# A helical minibinder against NADH dehydrogenase assembly factor 3

Target sequence: MGSLDVLGNLPVPGSSVTTCTPRGFKLHNGKMTDNGDAIMMFSDHVVRWRPWEHKKMGGHMRILNDKGQLDLPEEVFGVFDVMWPRPDMIIFGSGPSIAPMSPAMRDVFVRLGIRVDVLDTRNAAAQYNLLATERGVEAIAAALFPMGWKDGVGAENA

Starting binder sequence: MSELEKLLKKAKKARKTFQKIFKEHRDQFGNDILEIILSLTEIIYDLKDEIKEEEEEEEEEEN

Here is the predicted structure of the unmutated complex.
Amino acid sequence: MGSLDVLGNLPVPGSSVTTCTPRGFKLHNGKMTDNGDAIMMFSDHVVRWRPWEHKKMGGHMRILNDKGQLDLPEEVFGVFDVMWPRPDMIIFGSGPSIAPMSPAMRDVFVRLGIRVDVLDTRNAAAQYNLLATERGVEAIAAALFPMGWKDGVGAENA
Amino acid sequence: MSELEKLLKKAKKARKTFQKIFKEHRDQFGNDILEIILSLTEIIYDLKDEIKEEEEEEEEEEN
Repeated sequence: MGSLDVLGNLPVPGSSVTTCTPRGFKLHNGKMTDNGDAIMMFSDHVVRWRPWEHKKMGGHMRILNDKGQLDLPEEVFGVFDVMWPRPDMIIFGSGPSIAPMSPAMRDVFVRLGIRVDVLDTRNAAAQYNLLATERGVEAIAAALFPMGWKDGVGAENA
Repeated sequence: MSELEKLLKKAKKARKTFQKIFKEHRDQFGNDILEIILSLTEIIYDLKDEIKEEEEEEEEEEN
């Protein structure tokens, strides 16, 4: 009976998120962060991502604008300018609470031809795991802030 | 300038060089150059963390 669930037998990508912690992530490939860094995933790479260190961020830890919208400068997404092929979709995890994306940030991904969704980080990680497994790691990217993210502060230990 | 800060400067310069090569020659070198850039980024972050840790230890000792 139903022992041939081929979708249930698809290999889990190494970049799949197994655990979201307040200051980081644990991945299926054994990589772990716990220092407050965000992560970015594309083509099965998982890299630490520190947009707050970019000059255009102005030396602050805010990822939300005054309207509460996720609003990062295009310069922190430079890998997607140069990689080929580009993913079909990027999933953002905005920390413990979902935020809408600003029109300016959305326009960046429209120009790149990349669909974009924003979820809270736990749900973004789950969605990444599902879609990257089903559609492939070349098609789905993600950028996740830790679950302990406090805008203006970062993901400090509680 | 400390030895770690000198290494950080060299790593940043190397990454910038590979970023330029990648942009100009992406069709020929593709993802191999991208992987070098990603590895240099990880090294840069490790060096920044080490420098920050040393600065914090020195501040605690000076109190």

The target was NADH dehydrogenase [ubiquinone] 1 alpha subcomplex assembly factor 3 from Ceratocystidaceae, possibly a single domain of it. The 63-residue binder laid two helices across the site. Its first helix met the target's Val82 and Trp84. Its second crossed the target's Phe42, His45 and Val47, then reached a charged stretch formed by Arg48, Arg50 and Glu53.

Every structure and every effect on binding described here was predicted by computation, not measured. Each mutant was made from the best design so far, called the current lead, and compared with it. All swaps were in the binder.

## Around the target's Trp84, Phe42 and Val82

Asp27Lys scored above the starting design and became the current lead. In the first helix, the aspartate had made no lasting contact, whereas lysine lay against the target's Trp84. The binder's Arg26 also gained contact with the target's Val82. Lysine has a long hydrocarbon stem that can rest on an aromatic ring, which probably suited this spot better than a short acid.

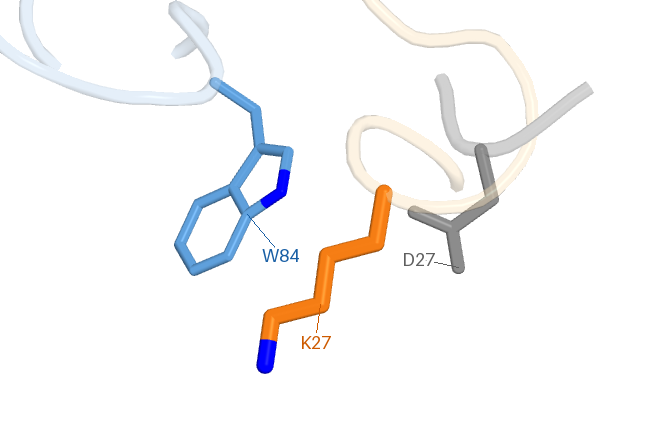
Asp27Lys beside the target's Trp84, with the old side chain in gray, the new one in orange and the target in blue. Throughout, dashed lines are the polar contacts of just the one model drawn; some don't hold up in repeat predictions, and the text doesn't count them.

Asn31Leu scored below the current lead and was dropped. The asparagine, early in the second helix, had only grazed the target's Trp84, and leucine held no steady contact at all. So small a change in contacts did little to explain the result.

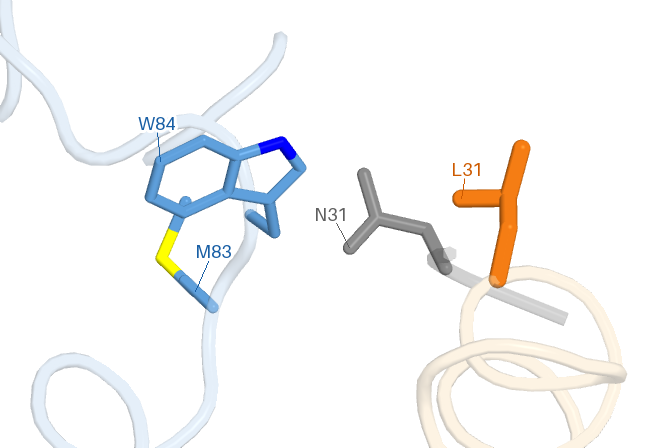
Asn31Leu with the target's Met83 and Trp84.

Leu38Val came out level with the current lead and was not kept. Both side chains, in the second helix, sat against the target's Phe42, His45 and Val47. This largely hydrophobic patch apparently accepted either size.

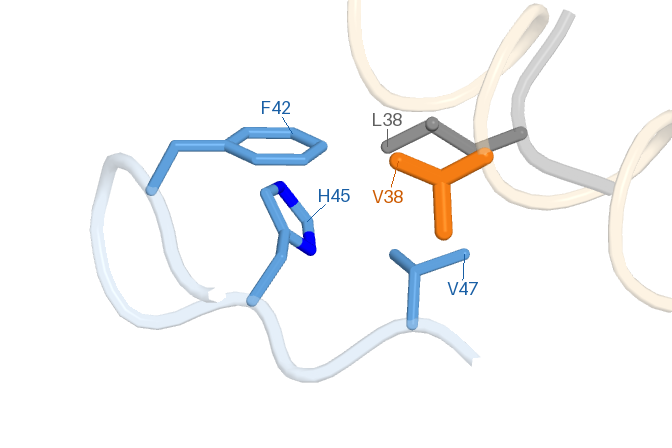
Leu38Val with the target's Phe42, His45 and Val47.

The next mutant, Gln19Met, scored above the current lead and replaced it. Glutamine had just brushed the target's Val82 from the first helix, while methionine settled against both Gly78 and Val82. A flexible, nonpolar side chain plausibly covered this surface better, although the binder's Arg26 lost a hydrogen bond to the backbone of the target's Met83.

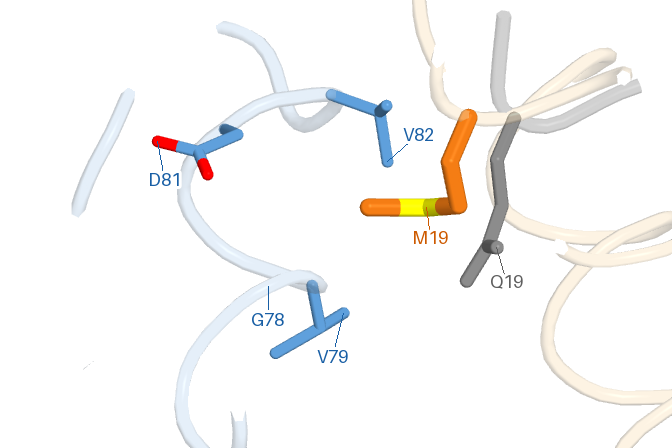
Gln19Met with the target's Gly78, Val79, Asp81 and Val82.

## The target's charged stretch and the Gly78–Val82 helix

Glu42Phe scored below the current lead and was set aside. The glutamate, midway along the second helix, had formed a salt bridge with the target's Arg48. Phenylalanine kept the backbone hydrogen bond to that arginine but offered only packing in place of the charge pair. Elsewhere, the binder's Leu34 lost the target's Val79, and its Lys52 paired with the target's Glu156. A bulky nonpolar ring may have been a poor fit for these charged surroundings.

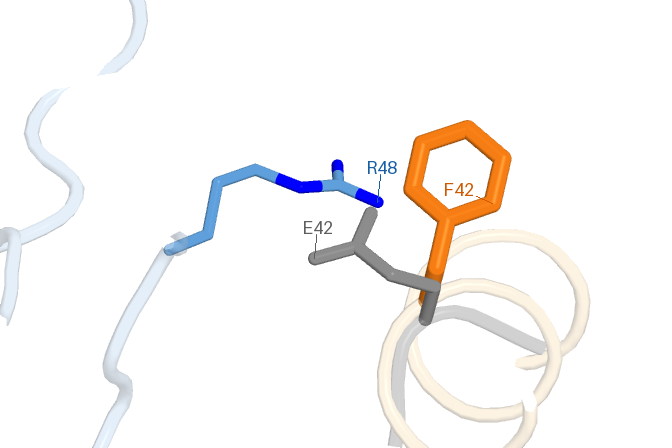
Glu42Phe beside the target's Arg48.

Gly30Tyr + Lys48Arg + Asp49Glu fell far below the current lead, and the mutant could not be placed on the target with confidence. Before the swaps, the binder's Gly30 had sat in the loop between its helices, lightly touching the target's Val82. Its Lys48 had formed a salt bridge with the target's Glu53, and its Asp49 with the target's Arg48 and Arg50. Replacing a loop glycine can strain a turn, and lengthening an acid can misalign its charge pairs, but no swap was tested alone. None was kept.

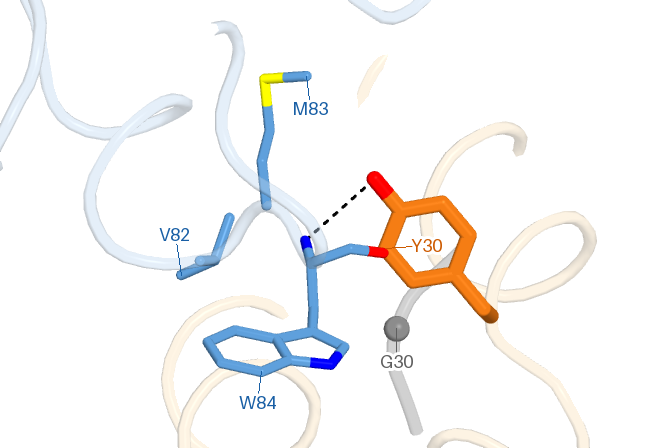
Gly30Tyr with the target's Val82, Met83 and Trp84.

Met19Tyr scored about even with the current lead, so methionine stayed. Tyrosine covered the same Gly78 and Val82 on the target and added a hydrogen bond to the backbone of its Val79. The binder's Arg26 regained its bond to the target's Met83, and its Ile37 reached the target's Val82. These additions brought no net gain, suggesting that covering the nonpolar surface was what counted at position 19.

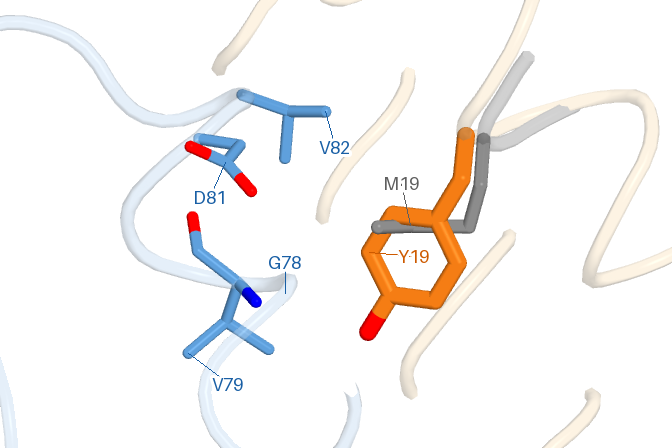
Met19Tyr with the target's Gly78, Val79, Asp81 and Val82.

With Asp46Gln, the design scored below the current lead, and the swap was discarded. The aspartate in the second helix had made a salt bridge with the target's Arg48, which neutral glutamine scarcely reached. The binder's Glu42 also lost its backbone hydrogen bond to that arginine. The negative charge at position 46 probably helped hold this part of the interface in register.

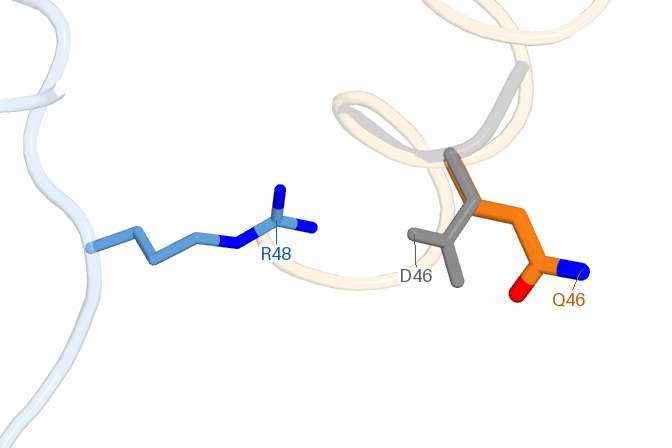
Asp46Gln beside the target's Arg48.

Lys27Arg + Glu35Asn + Glu42Asp scored on a par with the current lead and was not carried forward. The new Arg27 rested on the target's Trp84 as lysine had, and Asp42 preserved both the salt bridge and the backbone hydrogen bond to the target's Arg48. At position 35, a hydrogen bond to the target's His45 dwindled to a glancing touch. The swaps at 27 and 42 conserved charge, which may explain why the set was tolerated.

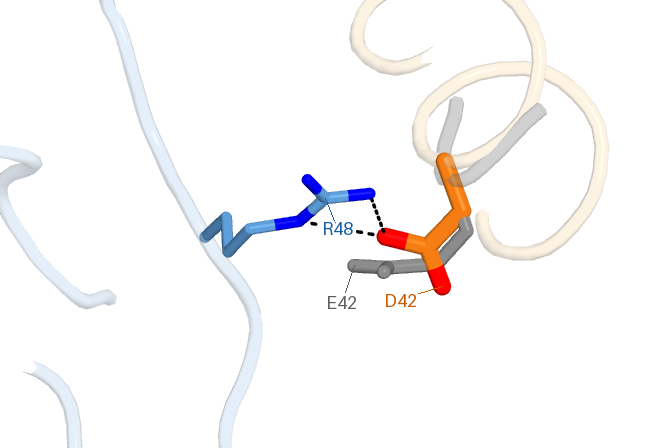
Glu42Asp beside the target's Arg48.

Leu38Ile + Glu42Phe + Tyr45Lys scored below the current lead and was rejected. The binder adopted a different pose, in which none of the new side chains stayed in contact with the target. Position 38 left the hydrophobic patch, and position 42 left the target's Arg48. The binder's Tyr45 had lain along the target's Arg48, Trp49 and Arg50, with a hydrogen bond to the Arg50 backbone, and this too was lost. Glu42Phe had already been unfavorable alone, but the change of pose could not be assigned to any one swap.

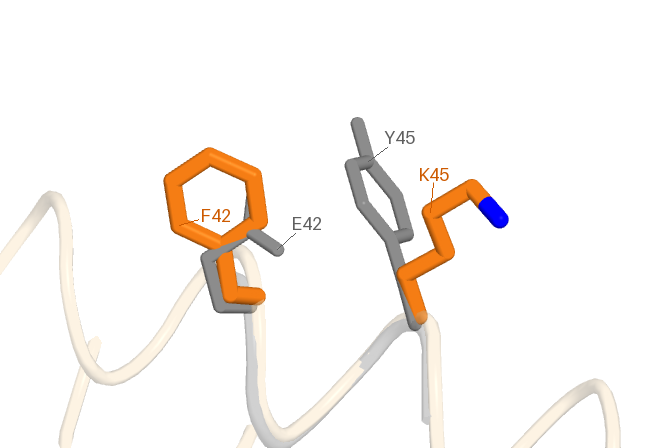
Tyr45Lys and Glu42Phe, with the previous binder overlaid on the mutant's pose and no target residue near enough to draw.

Ile37Leu + Glu42Lys + Lys48Arg tied roughly with the current lead, which stayed in place. The new Leu37 reached the target's Val79, where isoleucine had made no steady contact, while the binder's Leu34 lost that same partner. Arginine at binder position 48 kept the salt bridge to the target's Glu53, and the binder's Lys52 paired with the target's Glu156. Lysine at 42, however, put a positive charge beside the target's Arg48. Gains may have offset repulsion; in any case, the salt bridge from position 42 was dispensable in this combination.

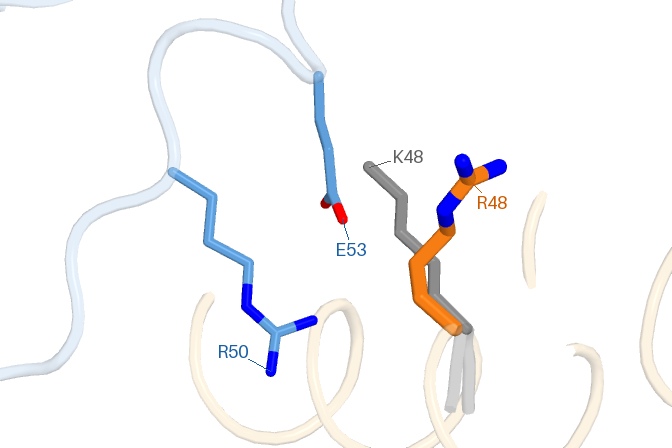
The binder's Lys48Arg with the target's Arg50 and Glu53.

Lys23Leu scored below the current lead and was left behind. In the first helix, lysine had lain against the target's Asp81, and leucine touched both Asp81 and Val82. The binder's Phe22 gained the target's Val82 and its Glu42 bonded to the target's Arg48 backbone, while its Leu34 lost the target's Val79. Added contact was therefore not enough. A positive side chain may simply have been a better neighbor for the acidic Asp81, although no salt bridge was seen.

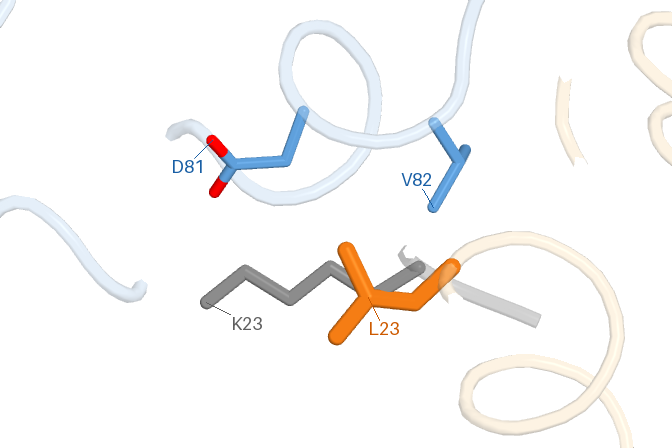
Lys23Leu with the target's Asp81 and Val82.

## The target's hydrophobic patch, the Trp84 loop and the rim

Leu38Val, tried again now that the binder carried Met19, scored above the current lead and took its place. Valine again met the target's Phe42, His45 and Val47, so the differences lay elsewhere. The binder's Phe22 gained the target's Val82, while its Arg26 bonded to the backbone of the target's Met83 and its Asn31 packed against that residue. The binder's Leu34 and Glu35 lost their contacts with the target's Val79 and His45, respectively. The smaller side chain may have let the helices settle differently, but given the earlier tie, the benefit could have depended on context or on variation between predictions.

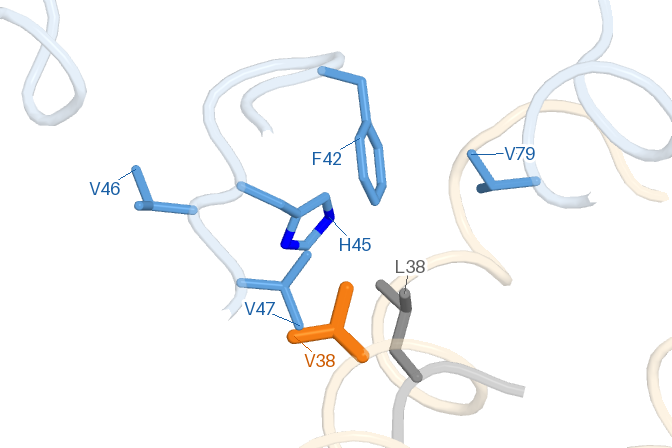
Leu38Val with the target's Phe42, His45, Val46, Val47 and Val79.

Glu54Gln scored much the same as the current lead and was not adopted. Neither residue engaged the target from this position far along the second helix, although the binder's Glu35 recovered its hydrogen bond to the target's His45.

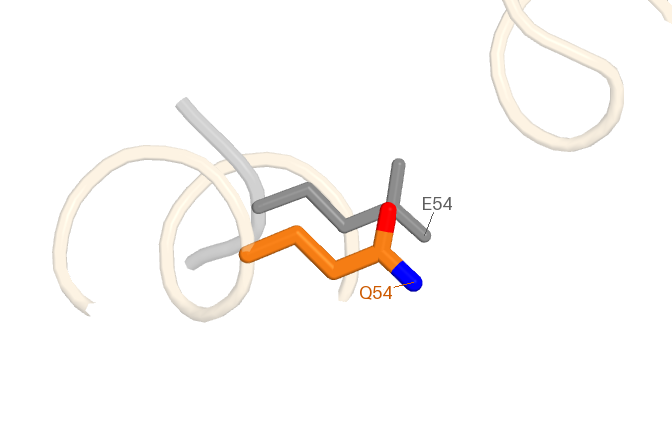
Glu54Gln, with no target residue near enough to draw.

Asn31Leu, repeated on the current lead, again scored below it and was dropped. This time the contacts offered a reason. The asparagine had nestled against the target's Met83 and Trp84, making hydrogen bonds to the backbone of Trp84 and Pro85 and to Glu138. Leucine, whose side chain cannot form such bonds, merely leaned on Pro85 and Glu138. The binder's Arg26, Leu34 and Glu42 also lost contacts with the target's Met83, His45 and Val47, respectively. The target's loop appeared to favor a small polar partner.

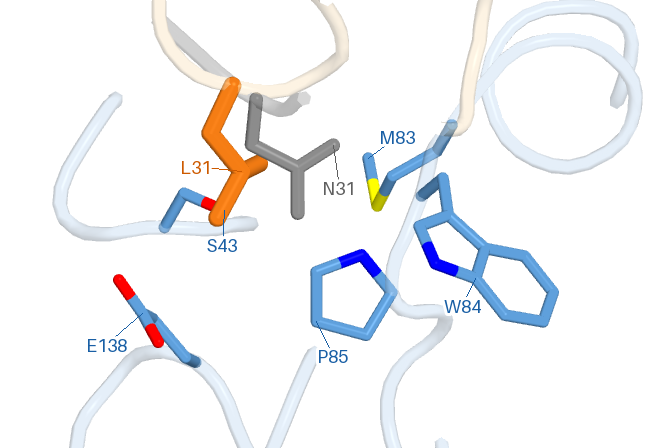
Asn31Leu with the target's Ser43, Met83, Trp84, Pro85 and Glu138.

Arg15Phe + Glu35Arg + Glu50Met scored above the current lead, and all three swaps were kept. Binder positions 15 and 50 had no steady target contact before or after, and position 35 only skimmed the target's His45 in both designs. Elsewhere, the binder's Ile37 gained the target's Val79 and its Tyr45 gained the target's Trp49. The effect may have been indirect, and no single swap could be credited.

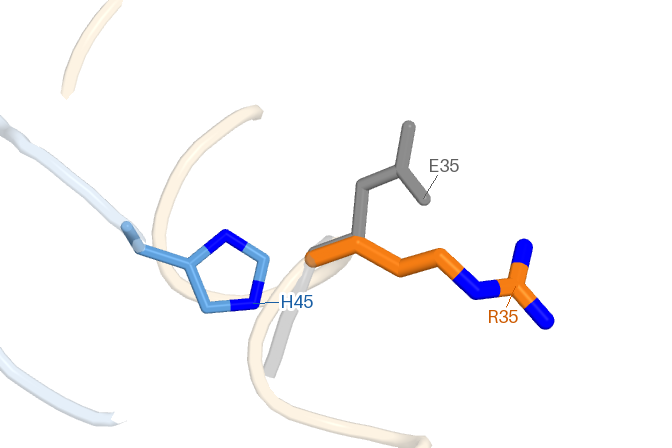
Glu35Arg beside the target's His45.

## The complete interface

The best design carried Arg15Phe + Gln19Met + Asp27Lys + Glu35Arg + Leu38Val + Glu50Met. It scored far above the starting binder, and its interface was predicted with confidence.

Final binder sequence: MSELEKLLKKAKKAFKTFMKIFKEHRKQFGNDILRIIVSLTEIIYDLKDMIKEEEEEEEEEEN

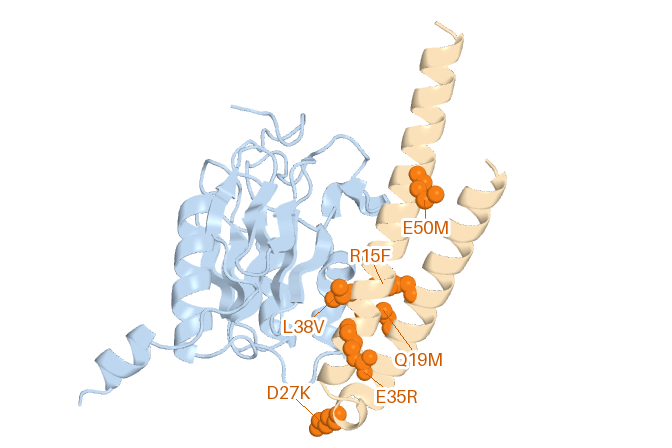
The final complex, with the target in pale blue, the binder in pale orange and the side chains that differ from the start as orange spheres.

## What this target wants from a binder

On the first helix, the predictions favored methionine or tyrosine at binder position 19, covering the target's Gly78 and Val82. They also favored long basic side chains at 23, beside the target's Asp81, and at 27, across its Trp84. The binder's Phe22 and Arg26 completed this face but were never varied.

On the second helix, they favored asparagine at 31 for hydrogen bonds to the target's loop backbone. Position 38 suited a compact hydrophobic residue over the target's Phe42, His45 and Val47, with valine matching or exceeding leucine. The target's Arg48 and Arg50 were met by acids at binder positions 42, 46 and 49 and by tyrosine at 45, while a basic residue at 48 paired with the target's Glu53. The case for a negative charge was clearest at 46, since position 42 tolerated lysine in one combination.

The predictions argued against leucine at binder positions 23 or 31, phenylalanine at 42 and neutral glutamine at 46. Changes to the binder's Gly30, Tyr45 and Asp49 called for caution, although they had been tested only alongside other swaps.